The target is a glycosyltransferase family 9 protein from Flavobacteriaceae, possibly a single domain of it.

Target sequence: MKVLVIQQKMIGDVLTSTVLFEVLRNHFPEAELHYLVNSHTIPVIENNPVIDKVIPFTNEVESSKSEFKALRESVKKEGYDVVIDAYAKISSAWIAKSSGAKYRISYKKWYTQFAYTHTFSRHTMSLTQAGLAIENRLMLL

Starting minibinder sequence: SELYELAMDRYVFEYPPVEDKYERIHADLRSRGASEEALRAADQEQRRAADRIYRRAVREAEEEAAAR

Modelled complex:
């Protein structure tokens, strides 16, 4: 099983989302776990042994249609079974949808909901509650 | 389809300024305790803006496909 997690927020959110990797490893010991993050946040997670691969979202990808398409196509070619989009913005939503993953999981938003097979209410997600809510909802995996 | 992917690549590249604007508007409205009607009105404005950008993205994707 191959899983992509997307988190393009600040370094605090990137660190907090690593709780998800611990949960995934516990439930799926053999899964290959990839993390798509903004390049400037990579240093805080690059030595985490639970993460099998880090995929950078670069300034070039952000500013160039051709670079964004190249990233999106490389994600599609990886053949992920599951995409978990913790960023839930239009760019990450399109990456998730175009990946071809059978399970695409994120927060409920009207303009990104087209991309996901499973969504959760954001109103139950506090900083402290994020890990607990993820554990409760990952039973759907 | 190739046309859908061309359109979505354009749309996703054009949409972020609208996305950022309405995130700020929603955060401001919520911090003031705004009514559900005010929140729905902001969502409707965002939908109209998104629709304009998407229609342009589709038109431009059709032109690009025809030029190939």
């Amino acid at each position: 099983m191959k899983v992509l997690v997307i988190q393009q927020k600040m370094i605090g959110d990137v660190l907090t989302s690593t709780v998800l990797f611990e949960v995934l490893r516990n439930h799926f010991p053999e899964a290959e776990l990839h993390y798509l993050v903004n390049s400037h946040t990579i240093p805080v997670i690059e030595n985490n042994p639970v993460i099998d691969k880090v995929i950078p979202f670069t300034n070039e990808v952000e500013s160039s249609k051709s670079e964004f398409k190249a990233l999106r196509e490389s994600v599609k070619k990886e053949g992920y079974d599951v995409v978990i989009d913790a960023y839930a913005k239009i760019s990450s939503a399109w990456i998730a949808k175009s990946s071809g993953a059978k399970y695409r999981i994120s927060y409920k938003k009207w303009y990104t909901q087209f991309a996901y097979t499973h969504t959760f209410s954001r109103h139950t997600m506090s900083l402290t509650q994020a890990g607990l809510a993820i554990e409760n909802r990952l039973m759907l995996l | 389809s190739e046309l859908y992917e061309l359109a979505m690549d354009r749309y996703v590249f054009e949409y972020p300024p609208v996305e950022d604007k309405y995130e700020r508007i929603h955060a401001d409205l919520r911090s003031r305790g705004a009514s559900e009607e005010a929140l729905r009105a902001a969502d409707q404005e965002q939908r109209r803006a998104a629709d304009r950008i998407y229609r342009r993205a589709v038109r431009e994707a059709e032109e690009e496909a025809a030029a190939r």

All structures and outcomes described here are computed rather than measured, and real binding may differ.

## Trial 1: positions 4 and 46

Changing the binder's Tyr4 to Lys and Gln46 to Met is predicted to impair binding greatly. In the first helix, Tyr4 rests against the target's Trp94, whereas lysine finds no stable partner, and the neighboring Glu5 loses its salt bridge to the target's Lys76. In the second helix, Met46 keeps the glutamine's contact with the target's Trp110 and also reaches Tyr111, but the binder's Glu19 stops hydrogen bonding to that tyrosine. Lost aromatic packing is a plausible cause, although the two substitutions cannot be separated.

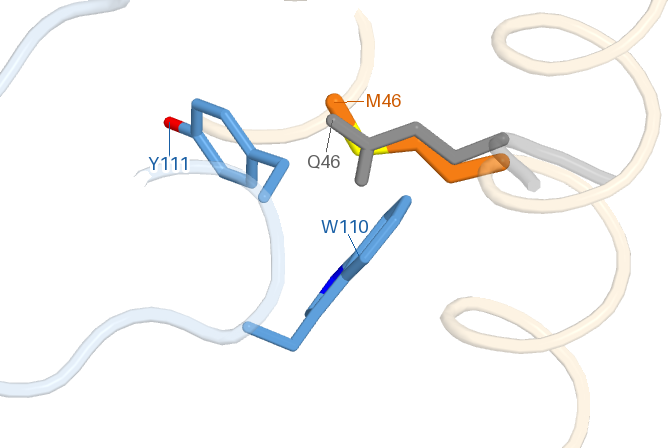
Gln46 to Met beside the target's Trp110 and Tyr111, with the old side chain in gray, the new one in orange and target residues in blue. Only one of the repeated predictions is pictured each time, with dashes for its possible hydrogen bonds; a bond that most other predictions lack is treated as absent in the text.

## Trial 2: position 47

Arg47 to Ile, in the binder's second helix, gives a predicted loss. Both side chains lie against Trp110 in a target loop, so the contacts alone do not explain the result. Arginine may suit the indole ring better because its flat, charged end can stack on an aromatic face. The starting design remains the running best.

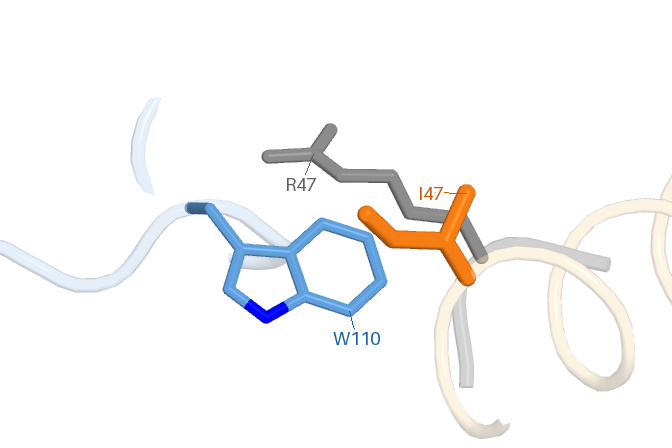
Arg47 to Ile beside the target's Trp110.

## Trial 3: positions 10 and 19

With Arg10 to Leu and Glu19 to Arg, the binder is predicted to bind far worse, and it can no longer be placed reliably on the target. Leu10 removes a positive charge from beside the target's Lys65, which should in principle help. Glu19, however, lies against the target's Lys89, Ile90 and Tyr111, hydrogen bonding to the Ile90 backbone and to Tyr111. Arginine is a poor hydrogen bond acceptor and would bring a like charge toward Lys89, making it the likelier cause.

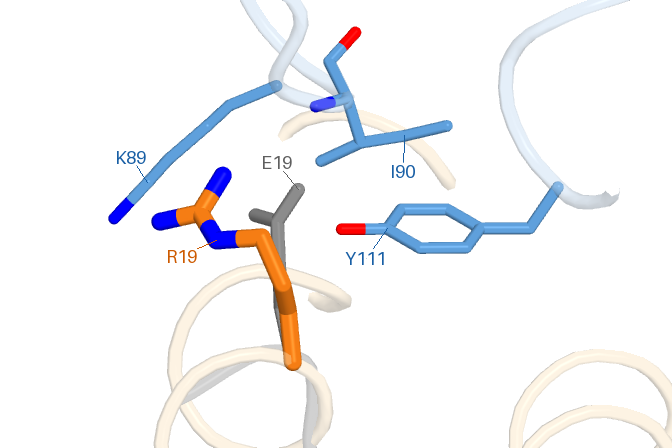
Glu19 to Arg, laid onto the earlier design's pose, with the target's Lys89, Ile90 and Tyr111.

## Trial 4: position 6

Leu6 to Glu is predicted to improve binding. The leucine, in the binder's first helix, has no lasting contact with the target, but glutamate forms salt bridges with Lys65 and Lys69 on a target helix. The binder's Arg10 also settles against Lys65, perhaps because the new carboxylate eases their repulsion. An unused position now complements a basic patch, and this design becomes the running best.

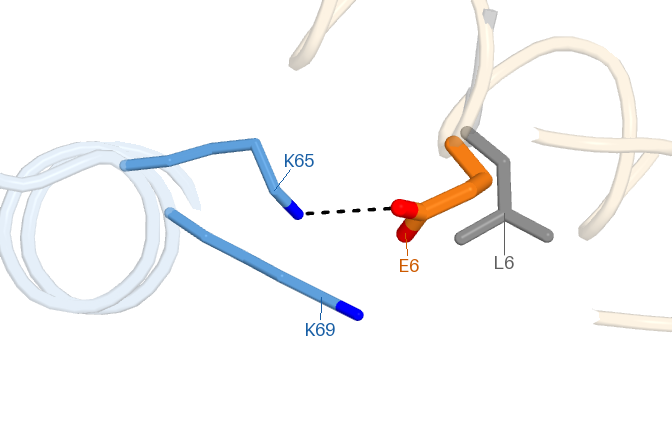
Leu6 to Glu with the target's Lys65 and Lys69.

## Trial 5: positions 46 and 47

Gln46 to Met together with Arg47 to Met is computed to be strongly unfavorable. Both methionines touch the target's Trp110, and Met46 extends to Tyr111. The binder's Glu23 gains a salt bridge to the target's Lys109 and a hydrogen bond to Tyr111, while its Glu19 loses the bond to Tyr111 and its Pro16 leaves the target's Ile90. This rearrangement may be a poor exchange, and the loss of Arg47 may also contribute, as in trial 2.

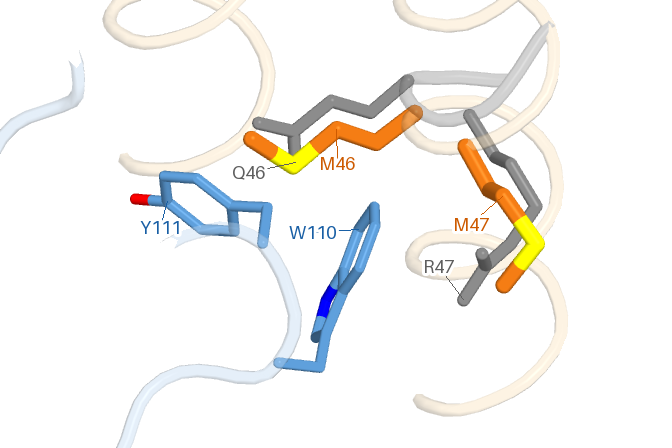
Gln46 to Met and Arg47 to Met with the target's Trp110 and Tyr111.

## Trial 6: position 19

A large predicted loss follows from Glu19 to Ser. Serine only grazes the target's Tyr111, giving up both the glutamate's hydrogen bonds and its packing against Lys89 and Ile90. Elsewhere, the binder's Glu5 comes close to the like charge of the target's Glu73. Since this substitution is made alone, it shows that Glu19 matters in the model, probably because its length delivers a carboxylate to partners that serine cannot reach.

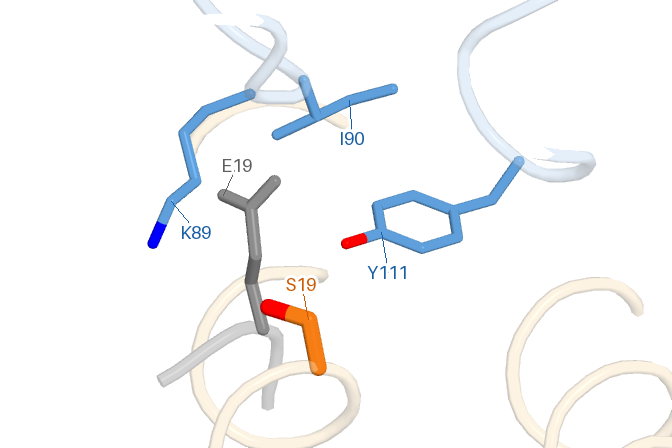
Glu19 to Ser with the target's Lys89, Ile90 and Tyr111.

## Trial 7: positions 6 and 43

The variant carrying Glu6 to Arg and Asp43 to Glu is predicted to bind worse. The salt bridges to the target's Lys65 and Lys69 disappear, Arg6 finds no replacement, and the binder's Arg10 no longer rests on Lys65. In the second helix, the longer Glu43 lies against the target's Trp110, which aspartate hardly reaches. Any benefit there is apparently outweighed by the charge reversal, in keeping with trial 4.

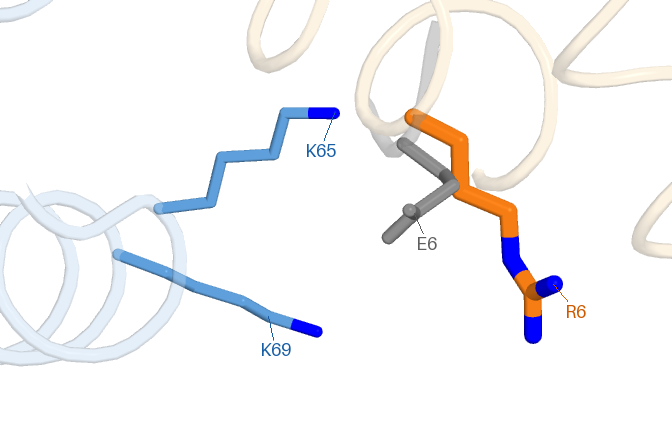
Glu6 to Arg with the target's Lys65 and Lys69.

## Trial 8: positions 10 and 15

Arg10 to Tyr and Tyr15 to Trp are together predicted to impair binding severely. Tyr10 stays against the target's Lys65 without the charge repulsion, but the binder's Glu6 loses its salt bridge to that lysine. Trp15 retains the tyrosine's contacts with the target's Ile90 and Tyr111 and adds Trp110, while the binder's Pro16 and Glu19 lose their packing on Ile90. The larger ring may displace its neighbors, though either substitution could be responsible.

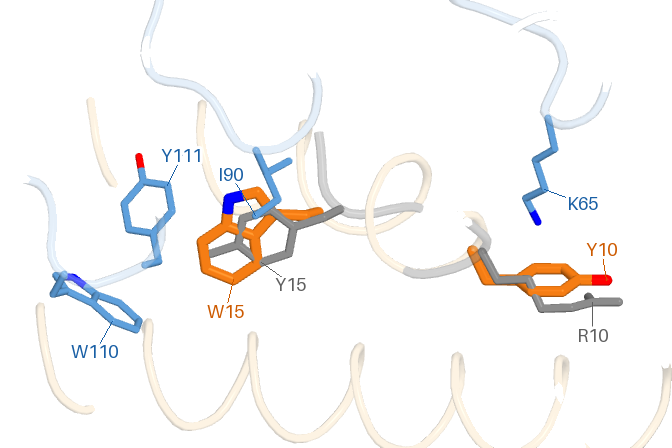
Tyr15 to Trp and Arg10 to Tyr with the target's Lys65, Ile90, Trp110 and Tyr111.

## Trial 9: position 12

Val12 to Ile is computed to be unfavorable. Midway along the binder's first helix, valine sits among the target's Phe68, Ile90, Ser91 and Trp94. Isoleucine keeps the hydrophobic partners but loses Ser91, and the binder's Arg10 comes away from the target's Lys65. The site seems to fit valine closely enough that an extra carbon disturbs the seating of the helix.

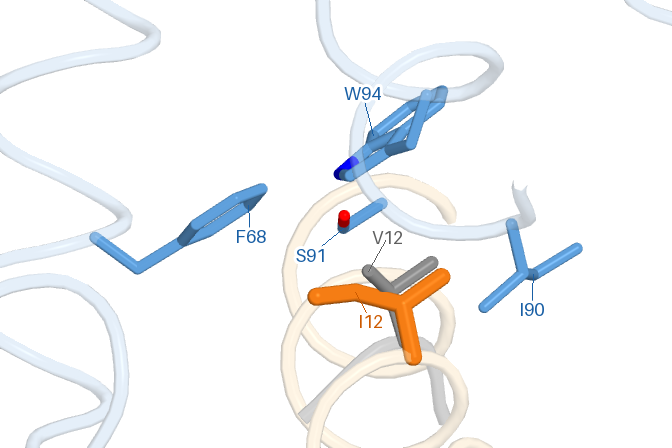
Val12 to Ile among the target's Phe68, Ile90, Ser91 and Trp94.

## Trial 10: positions 4 and 19

Replacing Tyr4 with Glu and Glu19 with Pro brings a large predicted loss. Glu4, like the earlier lysine, fails to hold the target's Trp94. Pro19 touches the target's Tyr111 but loses the hydrogen bonds and the contacts with Lys89 and Ile90, and proline may also distort the helix. New packing by the binder's Asp9 and Phe13 does not make up for the combined changes.

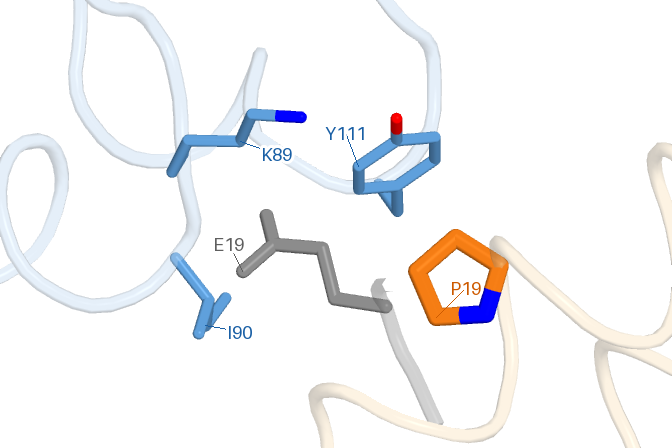
Glu19 to Pro with the target's Lys89, Ile90 and Tyr111.

## Trial 11: positions 12 and 13

Val12 to Asn with Phe13 to Glu is predicted to bind far worse, leaving no dependable model of the complex. Asparagine would put a polar amide into the valine's largely hydrophobic site. Glutamate would remove the ring that covers the target's Ser63, Ser64 and Lys65. Losing adjacent nonpolar side chains probably undermines the center of the interface, but their separate contributions are unknown.

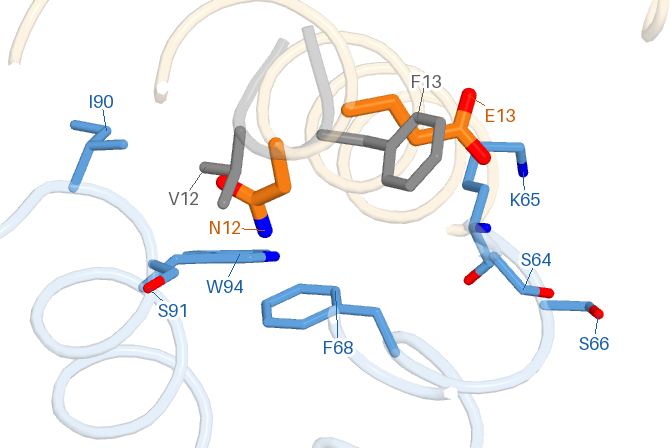
Val12 to Asn and Phe13 to Glu, laid onto the earlier design's pose, with the target's Ser64, Lys65, Ser66, Phe68, Ile90, Ser91 and Trp94.

## Trial 12: positions 15 and 19

The combination of Tyr15 to Lys and Glu19 to Arg is computed to be highly unfavorable, and the binder's position becomes uncertain. Both original residues contact the target's Ile90 and Tyr111. The substitutions would trade an aromatic surface and a hydrogen bond acceptor for positive charges near the target's Lys89, a likely mismatch, although neither is tested alone.

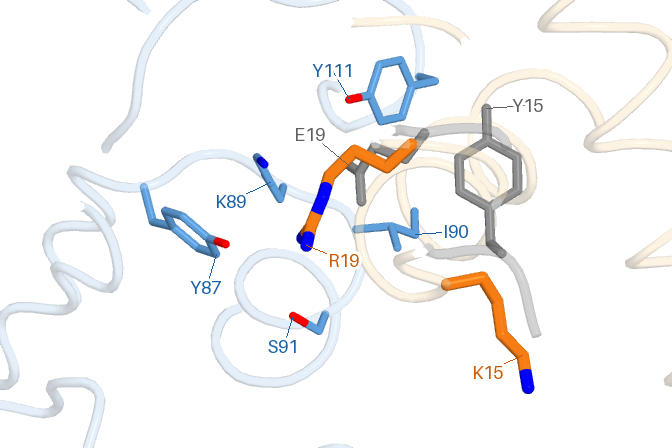
Glu19 to Arg and Tyr15 to Lys, laid onto the earlier design's pose, with the target's Tyr87, Lys89, Ile90, Ser91 and Tyr111.

## Trial 13: position 46

Gln46 to Ile is predicted to impair binding greatly. Glutamine lies against the target's Trp110, whereas isoleucine makes no persistent contact. Since methionine also reaches this loop, contact seems to depend on a long, flexible side chain more than on hydrophobicity.

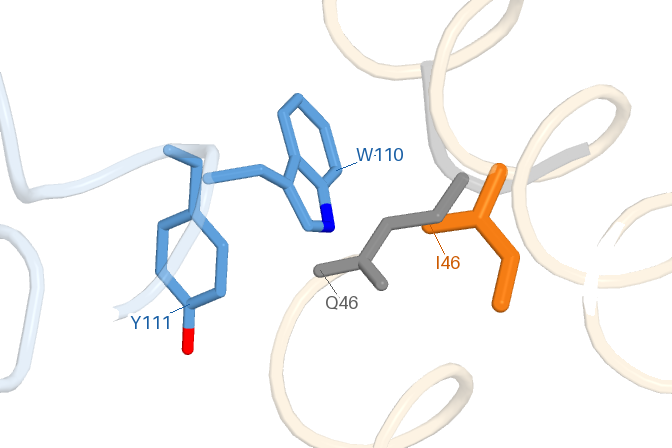
Gln46 to Ile near the target's Trp110 and Tyr111.

## Trial 14: position 8

For Met8 to Val, the result is a large predicted loss. From the binder's first helix, methionine spans the target's Trp94 and Phe114, while the shorter valine touches only Trp94. Reach again appears important, and the lower helix propensity of valine may add to the cost.

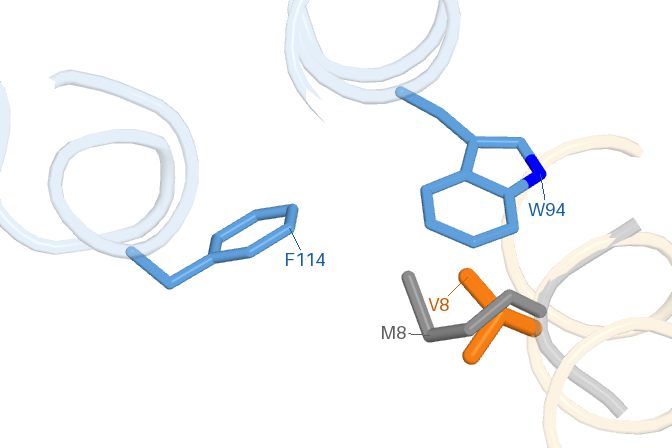
Met8 to Val with the target's Trp94 and Phe114.

## Trial 15: positions 15 and 46

Tyr15 to Leu with Gln46 to Met yields a predicted gain. Leu15 keeps the tyrosine's contacts with the target's Ile90 and Tyr111, and Met46 adds Tyr111 to the existing contact with Trp110. Unlike in trials 1 and 5, Met46 arrives without the binder's Glu19 losing its hydrogen bond to Tyr111. The smaller leucine may leave room for both side chains around that ring, but the gain can be assigned only to the pair. Both substitutions join Glu6 in the running best.

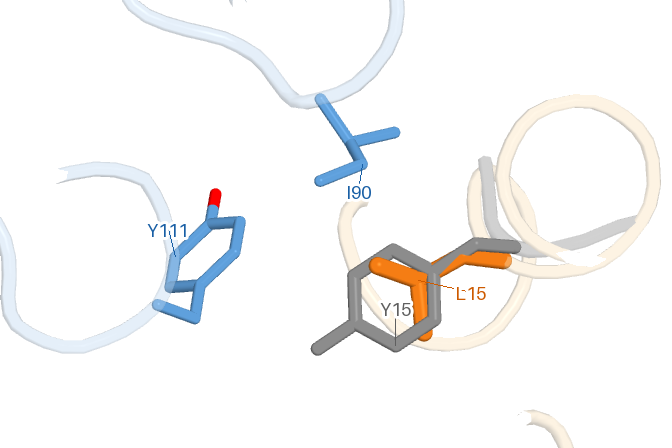
Tyr15 to Leu with the target's Ile90 and Tyr111.

## Trial 16: positions 8 and 19

With Met8 to Gln and Glu19 to Ile, the design is predicted to bind much worse and has no well-defined place on the target. Glutamine approaches methionine in length but would present a polar end to the target's Trp94 and Phe114. Isoleucine cannot form the glutamate's hydrogen bonds to the target's Ile90 backbone and Tyr111. Either change could account for the result.

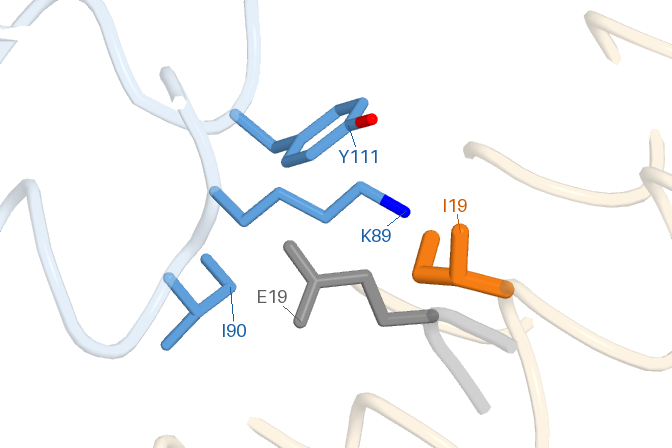
Glu19 to Ile with the target's Lys89, Ile90 and Tyr111.

## Trial 17: position 15

Leu15 to Trp is computed to be strongly unfavorable. Tryptophan still touches the target's Ile90 and Tyr111, but the binder's Glu19 loses both its packing on Ile90 and its hydrogen bond to that residue's backbone, gaining a salt bridge to the target's Lys89 instead. As trial 8 also suggests, a bulky ring here seems to push Glu19 out of place.

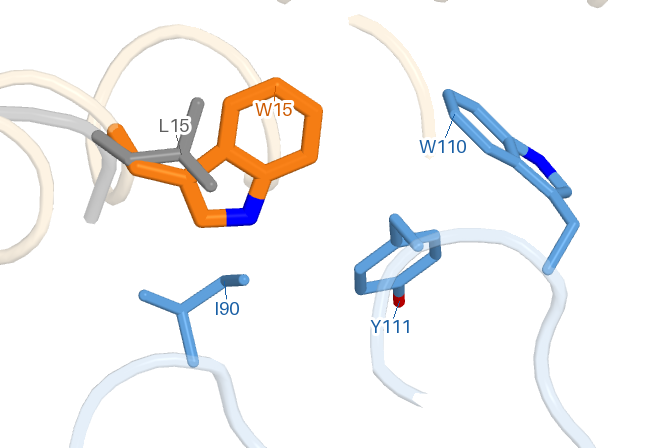
Leu15 to Trp with the target's Ile90, Trp110 and Tyr111.

## Trial 18: position 11

Tyr11 to Arg produces a large predicted loss, with no reliable placement of the binder. The tyrosine, in the first helix, lies against the target's Ile90, and a charged guanidinium is presumably a poor cover for that nonpolar side chain. Without a trustworthy structure, this explanation remains tentative.

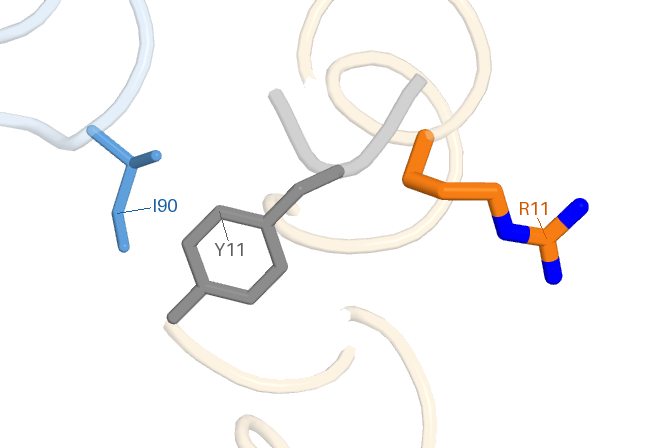
Tyr11 to Arg beside the target's Ile90.

## What the predictions favor

The best design overall is that of trial 15, carrying Leu6 to Glu, Tyr15 to Leu and Gln46 to Met. It is predicted to bind far better than the starting design, and its interface is modelled with confidence.

Final sequence: SELYEEAMDRYVFELPPVEDKYERIHADLRSRGASEEALRAADQEMRRAADRIYRRAVREAEEEAAAR

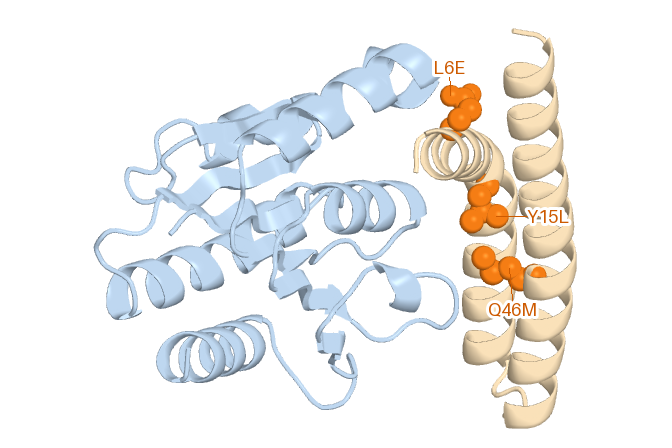
The whole final complex, with the target in pale blue, the binder in pale orange and side chains that differ from the start as orange spheres.

The predictions favor a first helix that fits nonpolar side chains closely to the target's Ile90 and Trp94. On the binder, this means long, hydrophobic Met8, compact Val12, aromatic Tyr11 and medium-sized Leu15, with the rings of Tyr4 and Phe13 supported less directly by paired substitutions. Glu19 supplies hydrogen bonds to the target's Ile90 backbone and Tyr111, and every variant replacing it is predicted to bind far worse.

Around this core, acidic binder residues match the target's basic ones: Glu5 pairs with Arg72 and Lys76, Glu6 with Lys65, Asp9 with Arg72, and Glu23 with Lys89. On the second helix, the target's Trp110 and Tyr111 appear to prefer long side chains, namely Arg47 and Met46, the latter favored only in the company of Leu15.

The binder should avoid short, branched residues at positions 8, 46 and 47, extra bulk at 12, tryptophan at 15, polar or charged replacements in the nonpolar core, and positive charge at 6 or 19. New contacts are not enough in themselves, and the predictions favor those that leave Glu19 and the surrounding packing undisturbed.